# Side-chain replacements in a nanobody against a valyl-tRNA synthetase arm domain protein

The target is the valyl-tRNA synthetase tRNA-binding arm domain-containing protein of Aphanomyces astaci, or possibly one domain of it.

Target sequence: MVYVVWMPLRATANTSERLDAELSRLMKRLAKAEKTKASLDAKVADPLYTTRVPVEIQAQDAERIQDAAVEIATLTDSTTTLCTLKVQLTTKST

Starting nanobody, numbered sequentially along the chain: EVQLAESGGGLVEPGGSLRLSCAASGRIKSIFHYGWGRQAPGKQRELVATISRDGSTAYVDSVKGRFTISRDNAKNTVYLQMNSLKPEDTAVYYCNALYITADGDPDDSWGQGTQVTVSS

Modelled complex:
Amino acid sequence: MVYVVWMPLRATANTSERLDAELSRLMKRLAKAEKTKASLDAKVADPLYTTRVPVEIQAQDAERIQDAAVEIATLTDSTTTLCTLKVQLTTKST
Amino acid sequence: EVQLAESGGGLVEPGGSLRLSCAASGRIKSIFHYGWGRQAPGKQRELVATISRDGSTAYVDSVKGRFTISRDNAKNTVYLQMNSLKPEDTAVYYCNALYITADGDPDDSWGQGTQVTVSS
């Protein structure tokens, strides 16, 4: 029975709760990515980093910083989209 | 935690303009989205405008083209420029921030509110 999945009135009633839950989930992922990048940024900012850290670890750290930056950008876009939808649904549910 | 302080409300005639300000303090680097909400008498508080960390904005239809949300990152301040004000815009306006707590949980914060009254 597909009707329950397609039911607009029930889906509309749950849509705001689903948006808040998804926003919360993405914000947690964003916080984790920010924390990871901040930790790596602090590590590489050490004045002794290039003299004390092996070159292969320096390359790994640079890759991790790049990956975290991409994830932060992606999650920022996703949470922006959810905030926009939340505002738009508030208007329509009036 | 994040603290928000609004200012700039007042009494204005229909068609007038006001600019609201919101100063943020505390864990400001953990803020990802700012917003403005309003609560008219007898109604629930509603978000009317948002601005994301990357500068993207969104508005409810009733204020599009009249209200502009903006931010000054150097001052940790968010603004709401309200033009062409209508009596229907009368409400307490609240600044909002969506941020991450020290425990890693999403949360939001609201300011104390500033009264906007649009009346002949």

Every structure and outcome here is a computed prediction, not a laboratory measurement.

## CDR1 and CDR3 along the target helices

Valine in place of Ile100, in the binder's CDR3, is a probable impairment to predicted binding. Ile100 rests against target Met27 and Ala31, whereas the valine candidate cannot be placed reliably on the target. Valine is one carbon smaller, so the starting interface may have little packing to spare. The starting design remains the baseline.

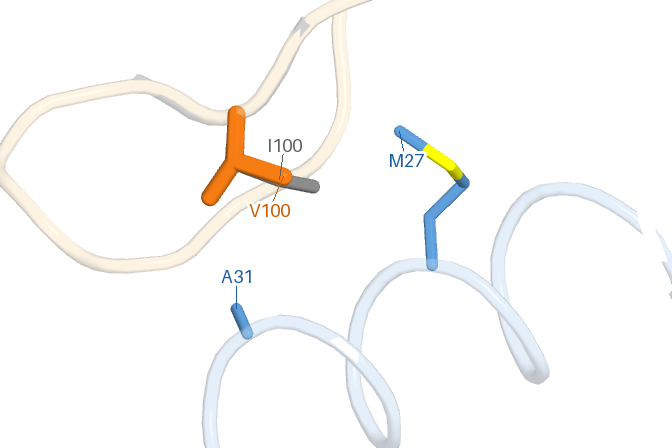
Valine (orange) in place of binder Ile100 (gray), with target Met27 and Ala31 (blue). Only one of the repeated predictions is pictured each time, with dashes for its possible hydrogen bonds; the discussion ignores those that don't recur across predictions.

Think of tyrosine in place of Phe32, phenylalanine in place of His33 and glutamate in place of Asp105 as a large upgrade to predicted binding. Binder Tyr32 keeps the ring's contacts with target Met27, Leu30 and Glu34, reaches Ala31 and adds a hydrogen bond to Glu34. Binder Phe33 gives up histidine's hydrogen bond to target Thr79 but still covers Thr79, Thr80 and Cys83. Glu105 preserves the salt bridge to target Lys28, and the unchanged binder Thr50 gains packing against target Cys83 and Val87.

Better-matched rings may explain the gain, although no replacement can be credited alone. All three enter the baseline.

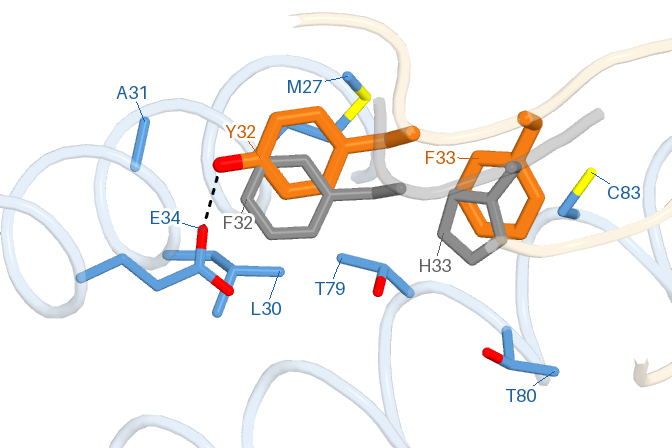
Tyrosine in place of Phe32 and phenylalanine in place of His33, with target Met27, Leu30, Ala31, Glu34, Thr79, Thr80 and Cys83.

## The surface around target Thr80 and Thr84

Arginine in place of Ala58, lysine in place of Tyr59 and asparagine in place of Gly104 in the binder greatly weaken modelled binding. In the baseline, Ala58 sits against target Thr84, Tyr59 grazes target Val87 and Gln88, and Gly104 grazes target Lys28. The candidate has no dependable binding arrangement. Arginine may be too long for the space alanine occupies, but its effect is not isolated.

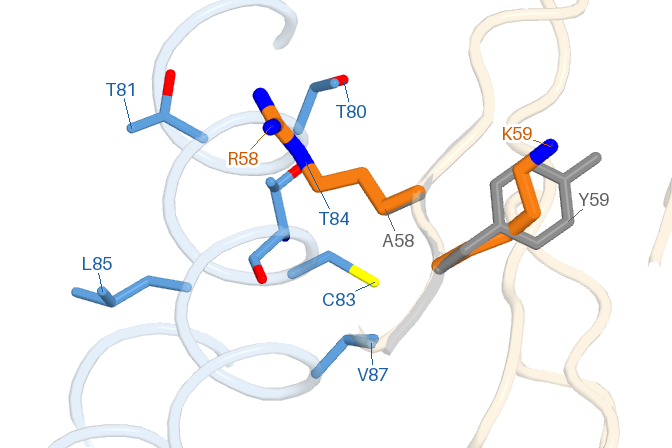
Arginine in place of Ala58 and lysine in place of Tyr59, laid onto the baseline pose near target Thr80, Cys83, Thr84 and Val87.

Tyrosine in place of Phe33, threonine in place of Ala58 and isoleucine in place of Glu105 are a probable severe impairment in the prediction. The original side chains meet the target at the Thr79, Thr80 and Cys83 patch, at Thr84 and at Lys28, respectively; the new ones cannot be located with confidence. Isoleucine cannot form the salt bridge to Lys28, which is one plausible contribution.

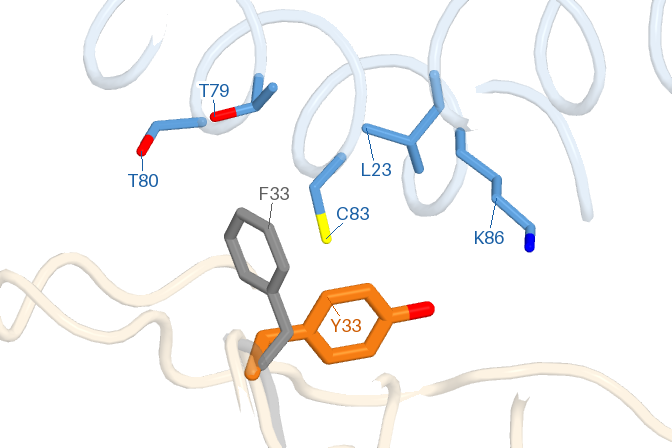
Tyrosine in place of Phe33, laid onto the baseline pose near target Leu23, Thr79, Thr80, Cys83 and Lys86.

Think of tyrosine in place of Phe33, on its own, as a downgrade to expected binding. The ring still covers target Thr79, Thr80 and Cys83, and it adds hydrogen bonds to both threonines and to the Thr80 backbone. The contacts alone therefore do not explain the loss. Possibly the new bonds fail to repay the cost of removing the hydroxyl from water. The baseline keeps Phe33.

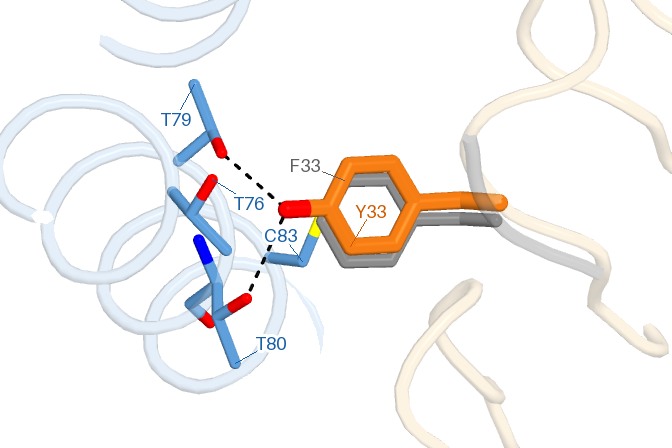
Tyrosine in place of Phe33, with target Thr76, Thr79, Thr80 and Cys83.

## The target helix from Ser24 to Glu34

Methionine in place of Tyr34, valine in place of Ser56 and alanine in place of Pro106 in the binder sharply weaken predicted binding. Binder Tyr34 has no consistent target contact and Ser56 only brushes target Thr80, but Pro106 lies against target Ser24, Met27 and Lys28. No convincing complex emerges for the candidate. Losing proline could cost both packing and loop rigidity, though the other replacements may also matter.

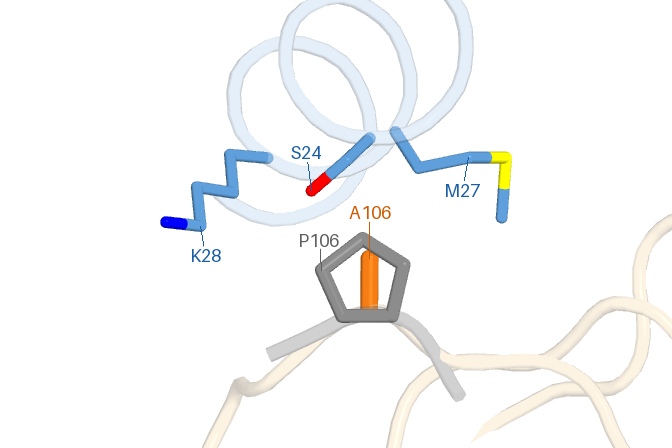
Alanine in place of Pro106, with target Ser24, Met27 and Lys28.

Arginine in place of binder Glu105 is a probable major impairment to computed binding. Glutamate forms a salt bridge with target Lys28, whereas arginine holds no lasting contact with the target. Because aspartate also forms this bridge, the position appears to need a negative charge to complement the lysine.

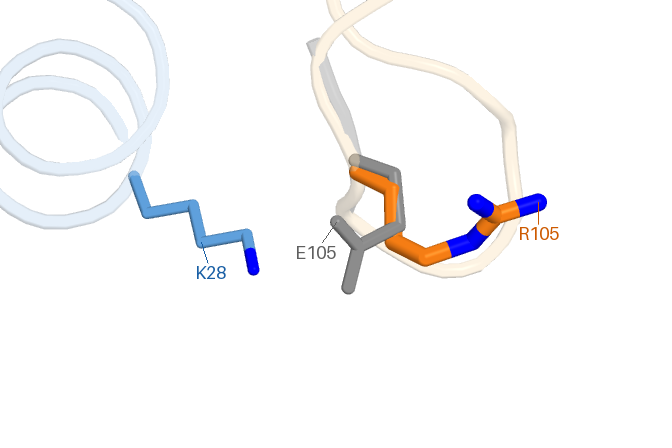
Arginine in place of Glu105, with target Lys28.

Think of arginine in place of Tyr32, leucine in place of Phe33 and methionine in place of Ile100 as a steep downgrade to modelled binding. Binder Arg32 makes a salt bridge with target Glu34 and keeps Met27, but loses the ring's packing against Leu30 and Ala31. Leu33 no longer reaches target Thr79, and Met100 misses target Ala31.

The nanobody also shifts. Its Arg45 now meets target Val87 and Thr91 and its Leu47 meets target Cys83, while its Thr50 and Ala58 lose their packing. The new contacts apparently do not make up for those given up.

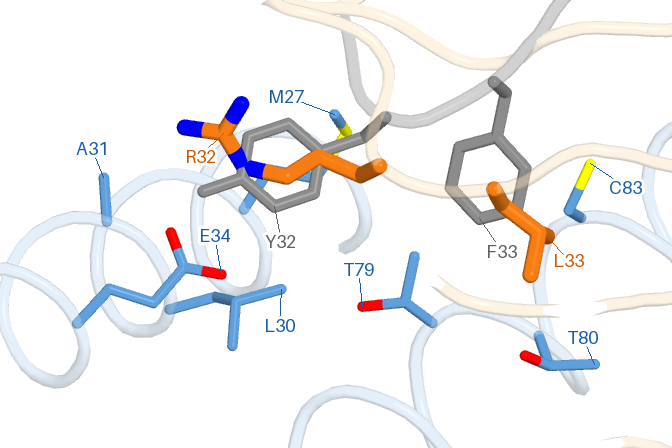
Arginine in place of Tyr32 and leucine in place of Phe33, with target Met27, Leu30, Ala31, Glu34, Thr79, Thr80 and Cys83.

Leucine in place of Tyr59, glutamate in place of Tyr99 and tyrosine in place of Ile100 in the binder are predicted to weaken binding greatly. Both original tyrosines are peripheral, with Tyr59 skimming target Val87 and Gln88 and Tyr99 skimming target Met27, while Ile100 presses against target Met27 and Ala31. The candidate's position on the target is unresolved. A ring at position 100 may crowd the helix, or the lost tyrosines may support the binder's own structure.

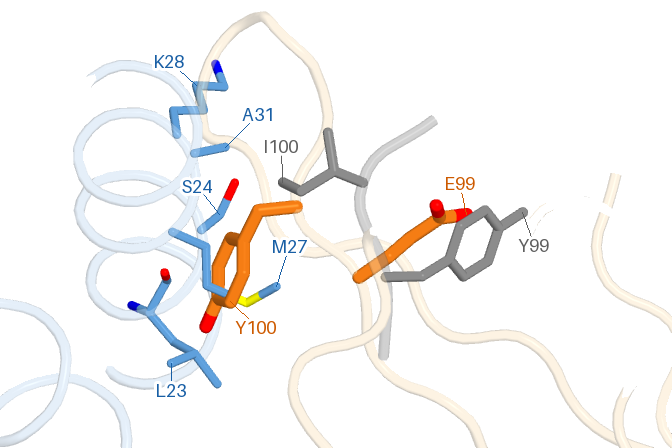
Tyrosine in place of Ile100 and glutamate in place of Tyr99, laid onto the baseline pose near target Leu23, Met27, Lys28 and Ala31.

Glutamine in place of binder Arg53 is a probable large impairment to predicted binding. The arginine's salt bridge to target Glu34 disappears, glutamine finds no stable partner on the target, and the nanobody adopts a different pose. This suggests that the charge pair helps orient the binder, a role that a neutral amide does not fill.

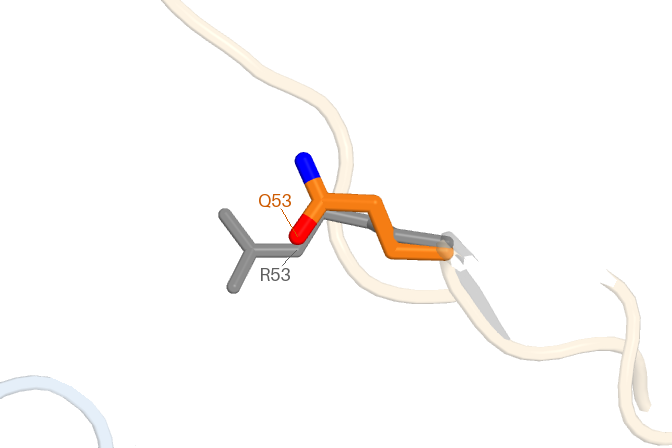
Glutamine in place of Arg53, with the baseline binder laid onto the new pose and no target residue close enough to draw.

## CDR2 and CDR3 across both helices

Think of methionine in place of binder Leu98 as an upgrade to predicted binding. Leucine contacts target Leu23 and Met27, whereas methionine lies against target Cys83 on the other helix. Its flexible, unbranched chain may fit this space better while remaining nonpolar. Met98 joins the baseline.

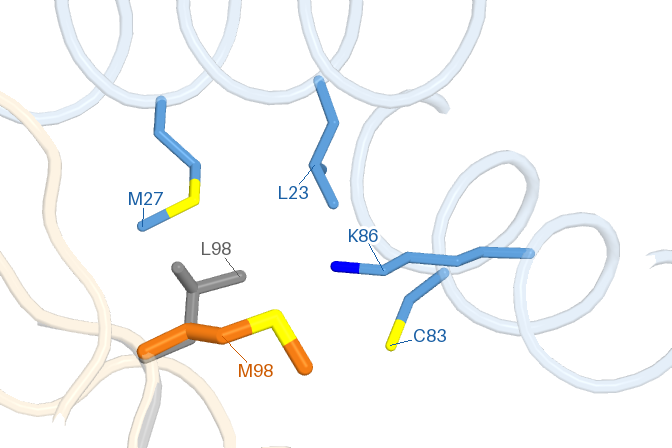
Methionine in place of Leu98, with target Leu23, Met27, Cys83 and Lys86.

Proline in place of Arg53, tyrosine in place of Ala58 and lysine in place of Glu105 in the binder severely weaken computed binding. The baseline residues supply the salt bridges to target Glu34 and Lys28 and the packing against target Thr84; the candidate yields no trustworthy arrangement. The result agrees with the earlier losses from removing either bridge alone, so it says little about tyrosine at position 58.

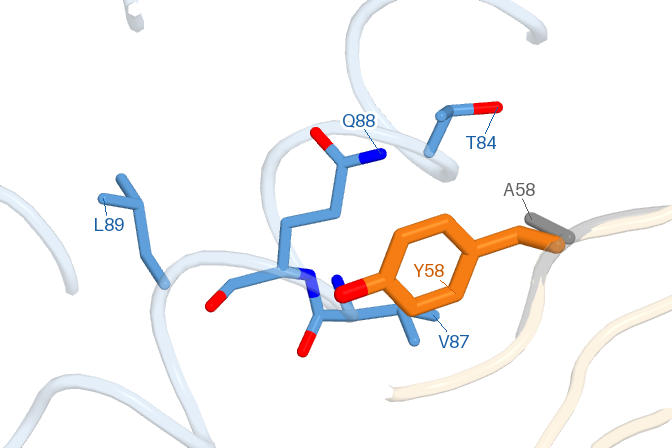
Tyrosine in place of Ala58, laid onto the baseline pose near target Thr84, Val87, Gln88 and Leu89.

Histidine in place of Phe33, isoleucine in place of Tyr99 and serine in place of Gly104 are a probable heavy impairment to modelled binding. Phe33 covers target Thr79, Thr80 and Cys83, while Tyr99 and Gly104 make only glancing contact with target Met27 and Lys28. The candidate has no well-defined placement. Histidine is compatible with a bound pose in the starting design, so changes in the shape of CDR3 may share responsibility.

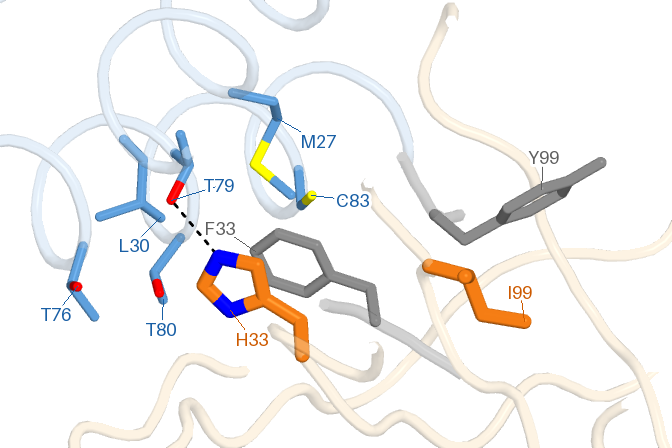
Histidine in place of Phe33 and isoleucine in place of Tyr99, with target Met27, Leu30, Thr79, Thr80 and Cys83.

Think of asparagine in place of Ser52, valine in place of Ser56 and valine in place of Ile100 as an upgrade to expected binding. In the baseline, both serines scarcely reach target Thr80. Asn52 now hydrogen-bonds to it and Val56 packs against it, a pairing that suits threonine's mixed polar and nonpolar character. Val100 retains isoleucine's contacts with target Met27 and Ala31.

Valine at position 100 is unfavorable alone in the starting design, so either the CDR2 replacements outweigh its cost or the altered interface tolerates it. All three are carried forward.

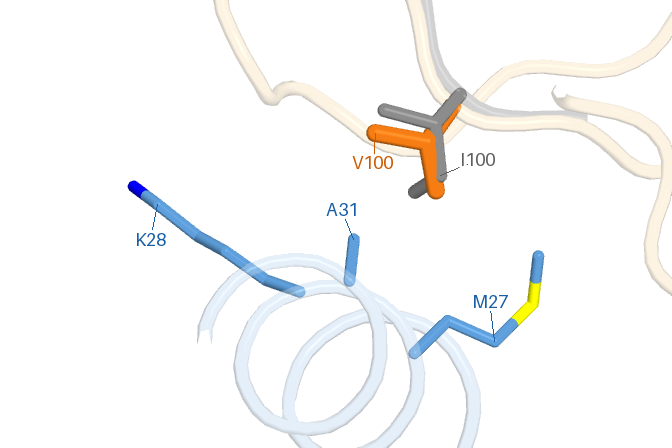
Valine in place of Ile100, with target Met27, Lys28 and Ala31.

Tyrosine in place of Arg53, asparagine in place of Asp54 and phenylalanine in place of Met98 in the binder greatly weaken predicted binding. Beforehand, Arg53 pairs with target Glu34, Asp54 lightly touches target Thr76, and Met98 rests on target Cys83; afterward, no reliable complex is found. Losing the arginine's charge is a likely contributor, and a rigid ring at position 98 may add strain.

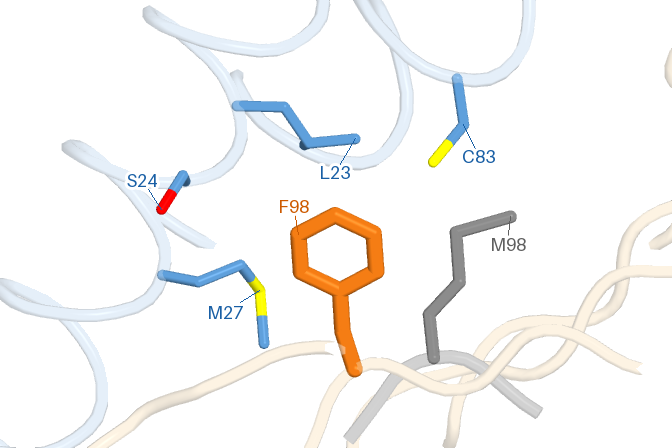
Phenylalanine in place of Met98, with target Leu23, Ser24, Met27 and Cys83.

Tyrosine in place of Thr50, glycine in place of Val100 and glutamate in place of Pro106 are a probable severe impairment to computed binding. Each original residue packs against the target: Thr50 at Cys83 and Val87, Val100 at Met27 and Ala31, and Pro106 at Ser24, Met27 and Lys28. The candidate cannot be positioned with confidence. Added bulk in CDR2 and a looser, less hydrophobic CDR3 are both possible causes, and the baseline stands.

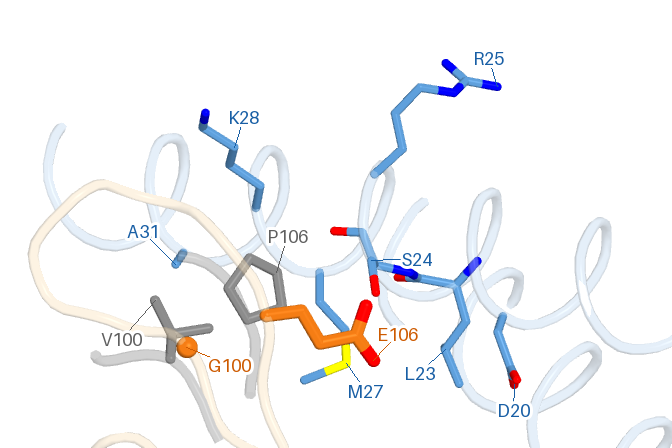
Glutamate in place of Pro106 and glycine in place of Val100, laid onto the baseline pose near target Ser24, Met27, Lys28 and Ala31.

## The interface as a whole

The best design carries Tyr32, Phe33, Asn52, Val56, Met98, Val100 and Glu105. It is predicted to bind far better than the starting nanobody, with a confidently modelled interface.

Final sequence: EVQLAESGGGLVEPGGSLRLSCAASGRIKSIYFYGWGRQAPGKQRELVATINRDGVTAYVDSVKGRFTISRDNAKNTVYLQMNSLKPEDTAVYYCNAMYVTADGEPDDSWGQGTQVTVSS

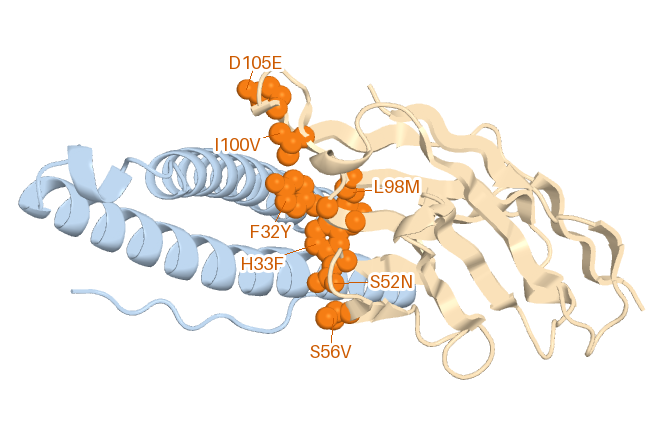
The final complex, with the target pale blue, the binder pale orange and the side chains that differ from the start as orange spheres.

The predictions favor a binder that covers a largely nonpolar helical surface and complements its charges. The clearest preferences, each supported by a single replacement, are arginine at binder position 53 for target Glu34 and an acidic residue at 105 for target Lys28. In CDR1 they favor aromatic rings: Tyr32 packs along target Met27, Leu30 and Ala31 and hydrogen-bonds to Glu34, while Phe33 covers target Thr79, Thr80 and Cys83.

In CDR3, the favored design has a flexible Met98 against target Cys83, a branched aliphatic residue at 100 against target Met27 and Ala31, and Pro106 over target Ser24, Met27 and Lys28. In CDR2, polar Asn52 and nonpolar Val56 engage target Thr80, and compact Thr50 and Ala58 fit against target Cys83, Thr84 and Val87. The evidence for positions 32, 50, 52, 56, 58 and 106 comes only from combined replacements. Binder framework residues Glu46, Leu47 and Val60, which are never varied, extend the contact to target Lys86, Val87, Thr90 and Thr91.

The predictions disfavor removing the charge at binder position 53, reversing it at 105 and adding a hydroxyl to Phe33, even though that hydroxyl makes hydrogen bonds. With less certainty, they also disfavor bulky side chains at 50, 58 and 100, and the loss of Pro106 or the CDR1 rings.